# Predicted determinants of antibody binding to a SnoaL-like domain-containing protein from Mycolicibacterium

## The site and the starting complex

The site posed a mixed chemical problem. A nonpolar patch of leucine, methionine and proline side chains called for close, greasy contact, yet it was bordered by acidic, basic and histidine residues whose polar groups needed partners. A separate polar loop lay within reach of the light chain. The binder was an antibody Fv, and the heavy and light chains were each numbered sequentially from their first residue. Every structure and every binding outcome described here was computed from structural models; none was measured.

Target sequence: MFSTASQSGFGETFLNRLSDDVTFTATGTSPVAGQYHGKTEYREKVLSRLHDHLATPMRPQLDQMIVDGDWAAVRFHTKGVKGTNGADASMQYCWVMRVAGDQIVEVIGYYDTAKMAGLFA

Starting design, heavy and light chains: VH: EVQLVESGGGLVQPGRSLKLSCLASGSTSNIHSMKWIRQAPGKGLEWVASIRSDNGNTYYADTVKGRFTISRDNARNTLYLQMTSLRSEDTALYYCAANDIDIFLPPKDFWGPGTVVTVSS VL: EIVLTQSPTTMAASPGEKVTLNCLASSSINYITWYQQKSGASPKLWIYGTSTLASGVPNRFSGSGSGTSYSLAISSMEAEDVATYYCLHNKKSKPYTFGAGTKLELK

This is the structural model for those sequences.
Amino acid sequence: MFSTASQSGFGETFLNRLSDDVTFTATGTSPVAGQYHGKTEYREKVLSRLHDHLATPMRPQLDQMIVDGDWAAVRFHTKGVKGTNGADASMQYCWVMRVAGDQIVEVIGYYDTAKMAGLFA
Amino acid sequence: EVQLVESGGGLVQPGRSLKLSCLASGSTSNIHSMKWIRQAPGKGLEWVASIRSDNGNTYYADTVKGRFTISRDNARNTLYLQMTSLRSEDTALYYCAANDIDIFLPPKDFWGPGTVVTVSS
Amino acid sequence: EIVLTQSPTTMAASPGEKVTLNCLASSSINYITWYQQKSGASPKLWIYGTSTLASGVPNRFSGSGSGTSYSLAISSMEAEDVATYYCLHNKKSKPYTFGAGTKLELK
């Protein structure tokens, strides 16, 4: 799972790798911060809102993956990301993920909360 | 991949009603929103109405507000446009369109071939 | 509400000529989208985020602009570029605002 994800990055189907019961935590105090339960809530409350505020796709680029058992810490960044309000939303990320079988069951996302807040301004 | 096919157009008299349908097939779970866009003969594109997948919220152009209702039947993968109090200026080719929720890949949108509505006495 | 004014309404160009189509917004906006529509066909996403080409769009196309003034350019006109081009802006509260279109013809 982790080595395959590292080779393809976030590829074309990140949603397909999430378990239906995934727990997604966006840390900090940004407009998308919180804990989301299940793939549907993640899609509706995180992806849909980001989609509304992005003029360009994120296109994540992998920097480093650190693996311990079923857990991975994945550092990646984005470049050239523009908000519909003109903000620069290019930032660095660290997502801590846990897999069970072939699916991601937990994601804890660390990101630039100041830039994320700027995306929603 | 999403395919869209409209139906239900036809010739109607002013003041009457007509219901358009748009059948969606393929990868419909990744749709961010669906919409109706119309094009009068020899004229440009005009957005008519939209519905969001995440919360079901609807939006209407001022020219149709109060007369047209957009709705979606998820079990049938079908988008509807109920049109009432039709006027000659509603004569147009009506397109169904959808856009993809993915924020990591280049944006995709999908269009049907359209269905013709003619409002004439 | 944002109004998009496209100019010219109609333009003709010979093969190999440079083409520039303009889209003027009634107040400052941060990006524009362009659609191409060939006669008898559904519109196609052509340029998004002001300057990024959609999948399958030839590199002879480009987009530029900021504030109230945006443009689509073709570095060398080809017969297959004959179409009507629409600029579009969507805001959170009003999803879609189209310009009236520019019809590009072969001279």
């Amino acid at each position: 799972m982790f080595s395959t994800a590292s080779q393809s990055g976030f590829g074309e189907t990140f949603l397909n790798r999430l378990s239906d019961d995934v727990t997604f935590t966006a840390t900090g105090t940004s407009p998308v911060a919180g804990q989301y339960h299940g793939k549907t809530e993640y899609r509706e409350k995180v992806l849909s809102r980001l989609h509304d505020h992005l003029a360009t796709p994120m296109r994540p680029q992998l920097d480093q993956m650190i693996v311990d058992g079923d857990w991975a810490a994945v550092r990646f960044h984005t470049k050239g990301v523009k908000g519909t309000n003109g903000a620069d939303a290019s930032m660095q990320y660290c997502w801590v993920m846990r897999v069970a079988g072939d699916q991601i069951v937990e994601v804890i996302g660390y990101y630039d909360t100041a830039k994320m807040a700027g995306l929603f301004a | 991949e999403v395919q869209l096919v409209e139906s239900g157009g036809g010739l109607v008299q002013p003041g009457r009603s007509l219901k358009l349908s748009c059948l969606a097939s393929g990868s419909t779970s990744n749709i961010h929103s669906m919409k109706w866009i119309r094009q009068a003969p020899g004229k440009g594109l005009e957005w008519v109405a939209s519905i969001r997948s995440d919360n079901g919220n609807t939006y209407y152009a001022d020219t149709v507000k109060g007369r047209f209702t957009i709705s979606r039947d998820n079990a049938r993968n079908t988008l509807y446009l109920q049109m009432t109090s039709l006027r000659s200026e509603d004569t147009a080719l009506y397109y169904c369109a959808a856009n993809d929720i993915d924020i990591f890949l280049p944006p995709k949108d999908f269009w049907g071939p359209g269905t013709v509505v003619t409002v004439s006495s | 509400e944002i109004v998009l004014t496209q100019s010219p309404t109609t333009m003709a160009a010979s093969p190999g000529e440079k083409v520039t189509l303009n889209c003027l917004a009634s107040s400052s906006i941060n990006y524009i989208t362009w659609y191409q529509q060939k006669s008898g066909a559904s519109p196609k996403l052509w340029i998004y985020g002001t300057s990024t080409l959609a999948s399958g769009v030839p590199n002879r196309f480009s987009g530029s602009g900021s504030g109230t003034s945006y443009s689509l350019a073709i570095s060398s006109m080809e017969a297959e570029d004959v179409a009507t081009y629409y600029c579009l802006h969507n805001k959170k509260s009003k999803p879609y605002t189209f310009g009236a279109g520019t019809k590009l013809e072969l001279k």

In the starting model, heavy His32, Arg52 and Asp54 met the target's Ser48 and its neighbors, with Arg52 also forming a salt bridge to target Asp52. Heavy CDR-H3 supplied the nonpolar contacts: Ile101 and Ile103 lay against target Leu47, and Phe104 covered Met58 and Pro60. On the light chain, Asn30 and Tyr31 contacted the target's 84–86 loop, Tyr48 lay on Pro57, and Lys92 hydrogen-bonded to His53.

## CDR-H2 and the light-chain CDR-L1 loop

Introducing heavy R52K/light Y31I was predicted to raise binding to the target. Heavy Lys52 kept the salt bridge to target Asp52 but lost the hydrogen bond to Ser48. Light Ile31 still covered Ala55 and Thr84 and added contact with Lys82. The retained positive charge plausibly preserved the attraction to Asp52, but the gain could not be assigned to either mutation. Both were carried into the template.

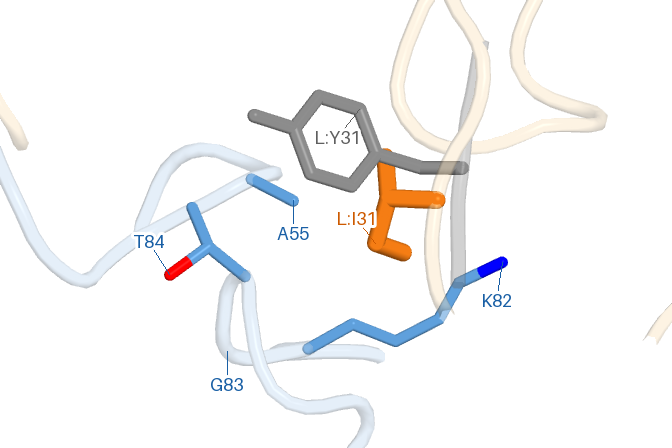
Close-up of light Y31I with target Ala55, Lys82, Gly83 and Thr84; the old side chain is gray, the new one orange and the target's residues blue. These views use one predicted model apiece and draw its polar contacts as dashes; a bond that most other predictions lack is treated as absent in the text.

## The tip of CDR-H3

The heavy F104E/light G49T variant's predicted affinity probably sank far below that of the template. Heavy Phe104 had lain against target Phe10, Gly11, Met58 and Pro60, while the backbone of light Gly49 had hydrogen-bonded to Lys82. The variant's bound structure could not be modelled reliably, so its new contacts remained unknown. Placing a charged glutamate in a largely nonpolar pocket may have contributed, although the two mutations were not separated. The template was retained.

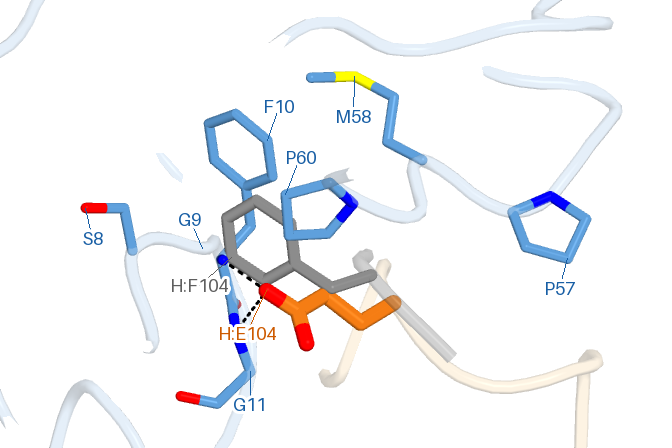
Close-up of heavy F104E with target Ser8, Gly9, Phe10, Gly11, Pro57, Met58 and Pro60.

Given heavy S29E/F104Y, the variant was expected to surpass the template in binding the target. Tyr104 kept contact with target Met58 and Pro60, reached Leu47 and Trp95, and gained a hydrogen bond to Tyr42. Glu29, like Ser29, only grazed Arg43. Tyrosine probably suited the pocket by combining an aromatic ring with a polar hydroxyl, but the contribution of Glu29 was not isolated. Both mutations joined the template.

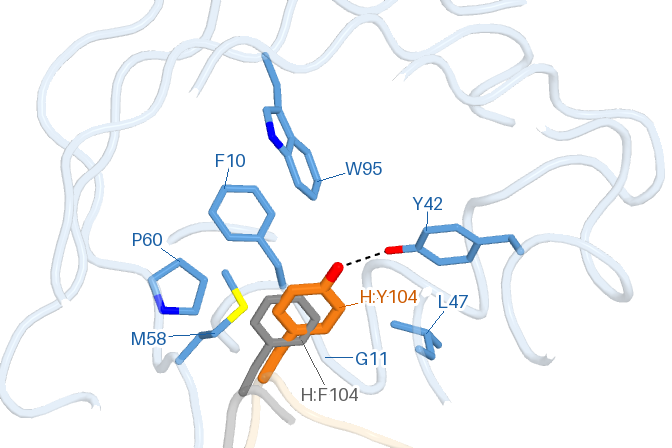
Close-up of heavy F104Y with target Phe10, Gly11, Tyr42, Leu47, Met58, Pro60 and Trp95.

## Heavy position 101 and the light-chain surface

On the matter of heavy I101K/light N30L, predicted binding suffered severely. Heavy Ile101 had packed against target Arg43, Leu47 and Ser48, and light Asn30 against Asn85 and Gly86. No trustworthy bound model was obtained for the variant. One possible reason was the burden of placing a lysine charge beside Arg43 and Leu47, but the light-chain mutation could equally have mattered. The template did not change.

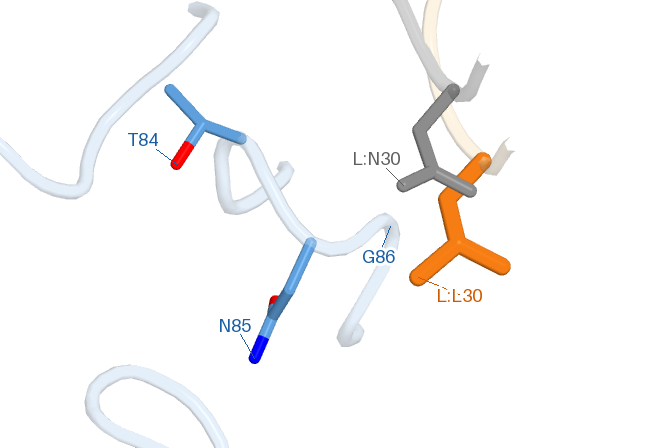
Close-up of light N30L with target Thr84, Asn85 and Gly86.

Introducing heavy I101Y/light Y48R was predicted to lower binding to the target by a large margin. Heavy Tyr101 kept only its contact with Ser48, losing Arg43 and Leu47. Light Arg48 exchanged the packing of Tyr48 on Thr56 and Pro57 for a hydrogen bond to the backbone of Ala55. Heavy Tyr104 also lost its hydrogen bond to Tyr42. Reduced nonpolar contact was a plausible cause, though its source could not be assigned to one chain. The template stood.

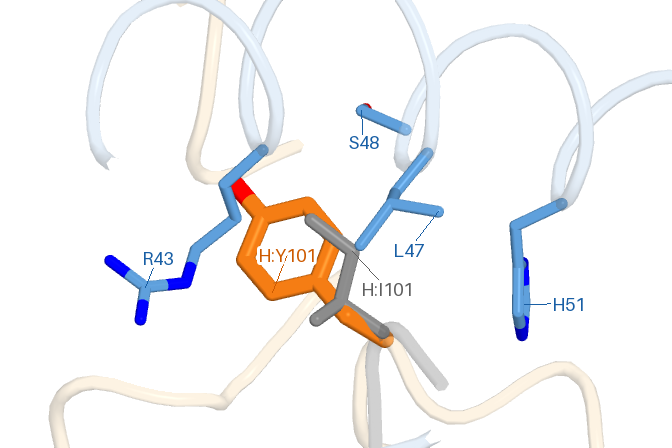
Close-up of heavy I101Y with target Arg43, Leu47, Ser48 and His51.

The heavy I101V variant's predicted affinity probably stayed level with that of the template. Val101 preserved the contacts with target Arg43, Leu47 and Ser48. Valine is smaller than isoleucine but equally nonpolar, which probably explains why the exchange was tolerated. It was not carried forward.

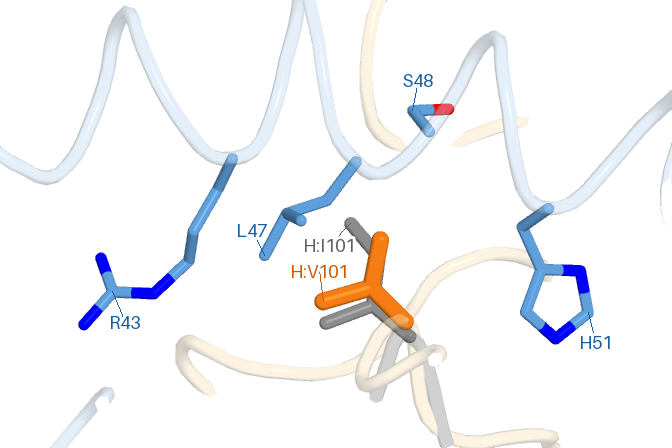
Close-up of heavy I101V with target Arg43, Leu47, Ser48 and His51.

Given light T50N, the variant was expected to equal the template in binding the target. Both Thr50 and Asn50 only skimmed Lys82. Such slight contact, made by one small polar residue or another, offered little reason for a change. The template kept Thr50.

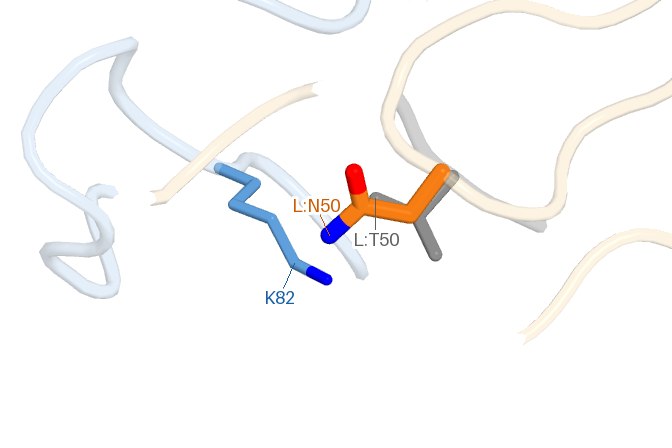
Close-up of light T50N with target Lys82.

## The start of CDR-H3 and its neighbors

On the matter of heavy N99D, predicted binding improved. The mutation replaced a neutral side chain with an acidic one near target His51, but both residues touched that histidine only lightly. The modelled contacts therefore did not explain the gain. Asp99 entered the template.

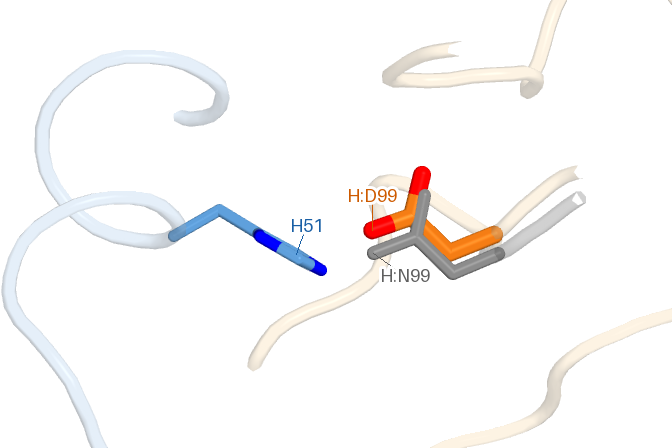
Close-up of heavy N99D with target His51.

Introducing heavy I101V/light I31Y was predicted to leave binding to the target intact. Heavy Val101 held the same three target residues as Ile101. Light Tyr31 kept Ala55 and Thr84 but gave up Lys82, while light Asn30 regained a hydrogen bond to the backbone of Thr84. Both positions apparently accepted either of their nonpolar or aromatic options in this context. The template retained Ile101 and Ile31.

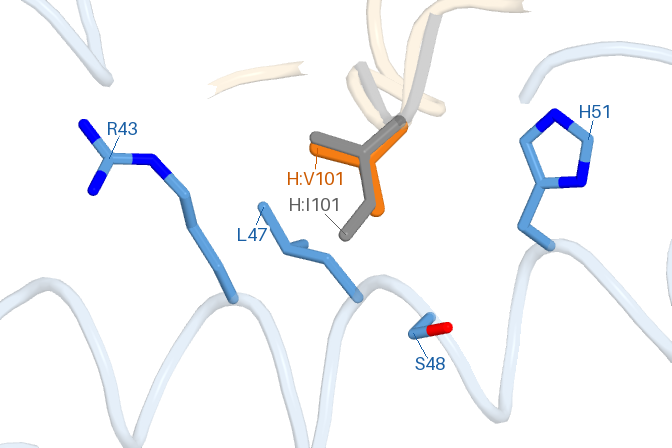
Close-up of heavy I101V, from the variant that also carried light I31Y, with target Arg43, Leu47, Ser48 and His51.

The heavy I101V/light T52N variant's predicted affinity probably stayed level with that of the template. Heavy Val101 still packed on Leu47 and Ser48 but no longer on Arg43. Light Asn52, like Thr52, made only marginal contact, now with Thr56 and Arg59. The backbone hydrogen bond from light Gly49 to Lys82 disappeared without an overall predicted penalty. Conserved nonpolar character at heavy 101 probably helped, and the template was unchanged.

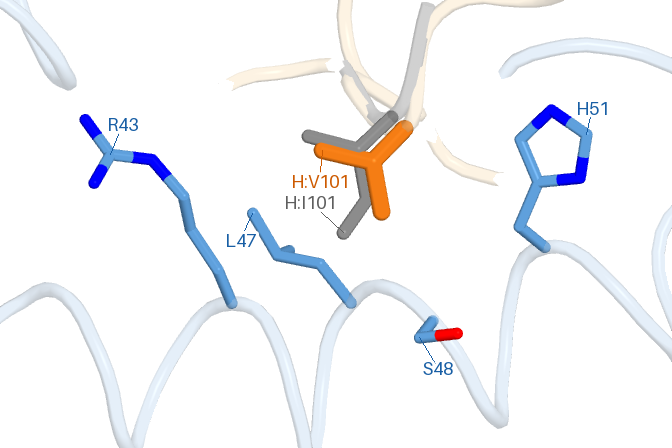
Close-up of heavy I101V, from the variant that also carried light T52N, with target Arg43, Leu47, Ser48 and His51.

## The light-chain framework and CDR-H1

Given light Y48L, the variant was expected to fall short of the template in binding the target. Tyr48 had packed on target Thr56 and Pro57; Leu48 only brushed Ala55. Leucine is nonpolar but lacks the aromatic ring, and the loss of that ring's contact surface probably accounted for the decline. Tyr48 stayed in the template.

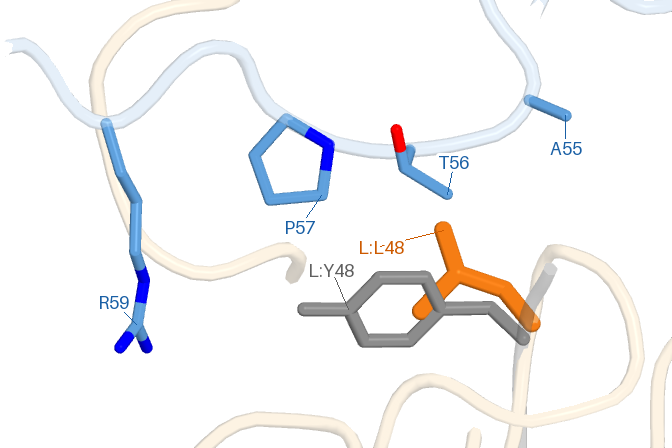
Close-up of light Y48L with target Ala55, Thr56, Pro57 and Arg59.

On the matter of heavy H32L/L105Q, predicted binding suffered. His32 had hydrogen-bonded to target Ser48, His51 and Asp52; Leu32 kept the packing on Ser48 and His51 but could not replace those bonds. Gln105 stayed against Glu12 and gained a hydrogen bond to the backbone of Gly11. The lost polar contacts at position 32 may have outweighed that gain, although neither mutation was tested alone. The template kept both original residues.

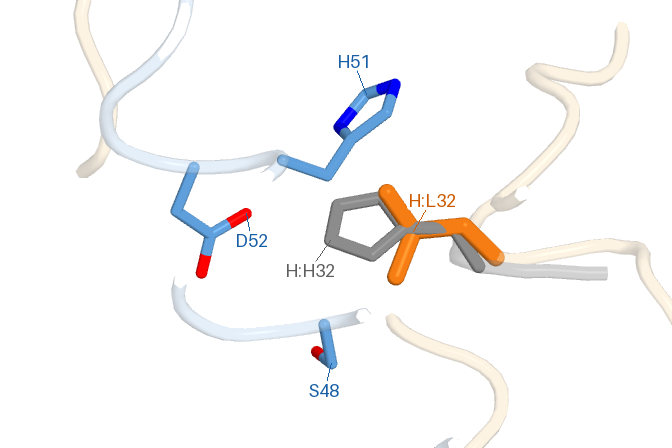
Close-up of heavy H32L with target Ser48, His51 and Asp52.

## Heavy position 101 and light position 49

Introducing heavy I101H was predicted to lower binding to the target by a large margin. The contacts of Ile101 with Arg43 and Leu47 vanished, leaving His101 with faint contact to Ser48 and His51. Heavy Asn30 also lost its hydrogen bond to Arg43. Because this mutation stood alone, the result pointed to position 101 itself, where a polar histidine was probably a poor substitute for a nonpolar side chain. Ile101 remained.

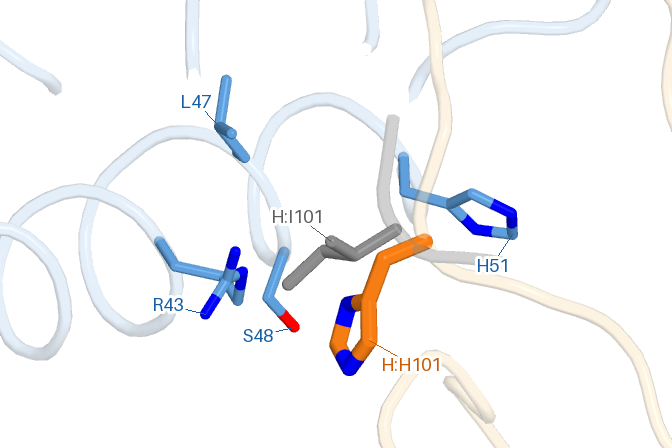
Close-up of heavy I101H with target Arg43, Leu47, Ser48 and His51.

The light G49W variant's predicted affinity probably sank far below that of the template. Trp49 packed on target Thr56, Pro57 and Arg59, but the backbone hydrogen bond to Lys82 was lost, as were heavy-chain contacts with Leu15, Phe14 and Pro57. Added contact at the mutation therefore did not compensate. The bulk of tryptophan probably disturbed a close fit that glycine allowed. The template was unaltered.

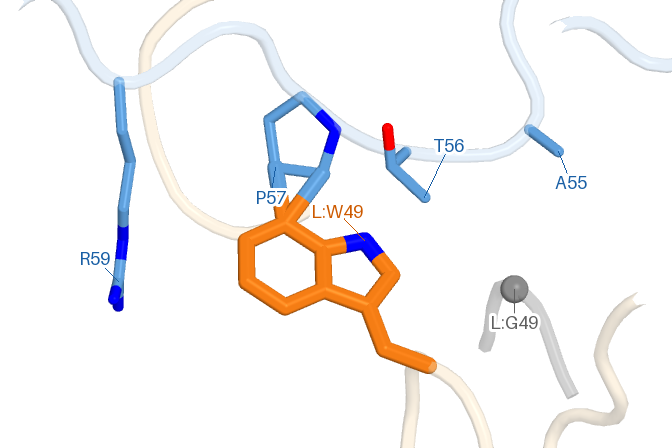
Close-up of light G49W with target Ala55, Thr56, Pro57 and Arg59.

Given light G49R/K92H, the variant was expected to fall far short of the template in binding the target. Arg49 packed on Ala55 and Thr56 and hydrogen-bonded to the backbone of Leu54. His92 packed on Asp52 and His53 but lost the hydrogen bond that Lys92 had made to His53. Several heavy-chain contacts also disappeared. The large side chain at position 49 may again have been too bulky, but the effect of K92H was not isolated. Neither mutation was kept.

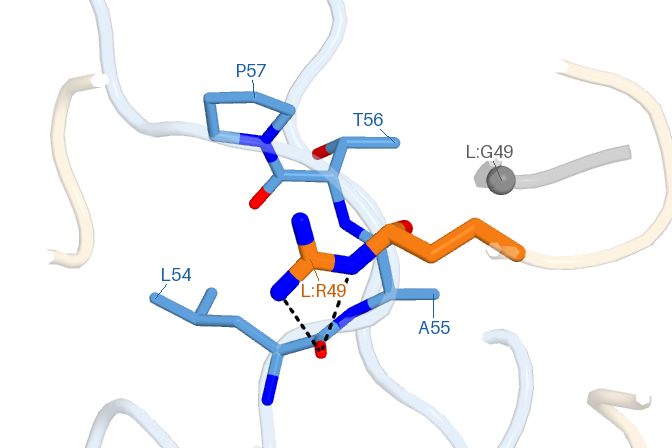
Close-up of light G49R with target Leu54, Ala55, Thr56 and Pro57.

On the matter of heavy I101V, tested alone with Asp99 now in the template, predicted binding was unaffected. Val101 packed on Leu47 and Ser48 without the Arg43 contact, while heavy Tyr104 gained contact with Phe10. The shared nonpolar character of valine and isoleucine again offered a plausible reason. The template was left as it was.

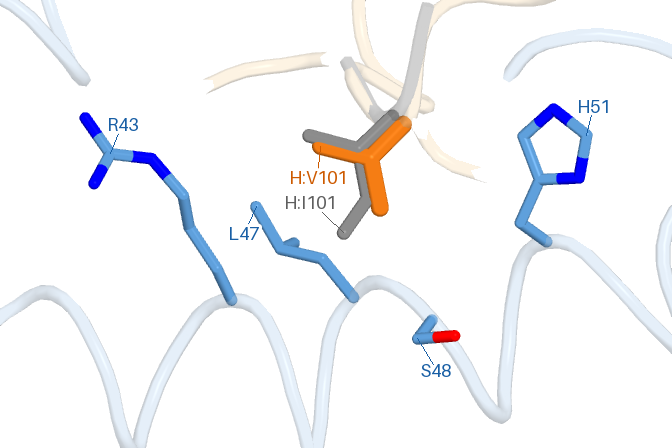
Close-up of heavy I101V with target Arg43, Leu47, Ser48 and His51.

## The best predicted design

The best design was the template that carried heavy S29E, R52K, N99D and F104Y together with light Y31I. Its predicted binding was far stronger than that of the starting design.

Final design, heavy and light chains: VH: EVQLVESGGGLVQPGRSLKLSCLASGSTENIHSMKWIRQAPGKGLEWVASIKSDNGNTYYADTVKGRFTISRDNARNTLYLQMTSLRSEDTALYYCAADDIDIYLPPKDFWGPGTVVTVSS VL: EIVLTQSPTTMAASPGEKVTLNCLASSSINIITWYQQKSGASPKLWIYGTSTLASGVPNRFSGSGSGTSYSLAISSMEAEDVATYYCLHNKKSKPYTFGAGTKLELK

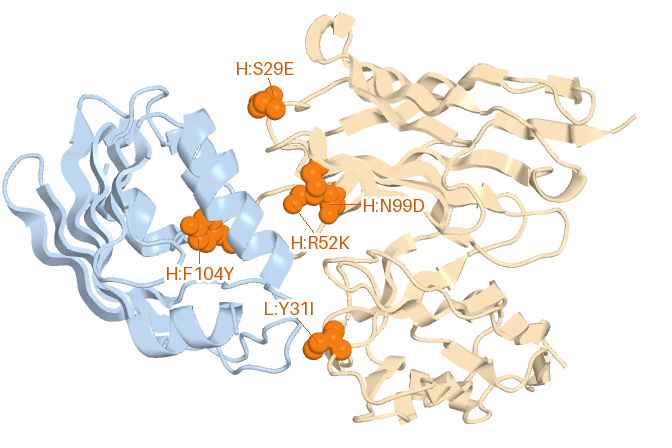
The whole final complex, with the target pale blue, the binder pale orange and the side chains that differ from the start shown as orange spheres.

## What this target wants from a binder

The predictions favored a nonpolar heavy-chain core. Position 101 needed a compact aliphatic side chain against target Leu47 and Ser48: isoleucine and valine were interchangeable, whereas histidine alone was strongly unfavorable. Tyrosine and lysine there also accompanied large losses, but only alongside light-chain mutations. At heavy 104, the predictions favored an aromatic residue, with tyrosine adding a polar contact to Tyr42; glutamate was best avoided, with the caution that it was tested only in a pair.

Around target Asp52, a positive charge at heavy 52 was well suited, and both arginine and lysine formed the salt bridge. Keeping histidine at heavy 32 was prudent, though its replacement was never isolated. Aspartate at heavy 99 was favored for reasons the contacts left open.

On the light chain, the predictions favored tyrosine at 48, against Thr56 and Pro57, and glycine at 49, where tryptophan alone was strongly unfavorable. Position 31 accepted isoleucine or tyrosine, and position 50 threonine or asparagine. Asn30 and Lys92 made polar contacts worth preserving, but their individual importance remained unresolved.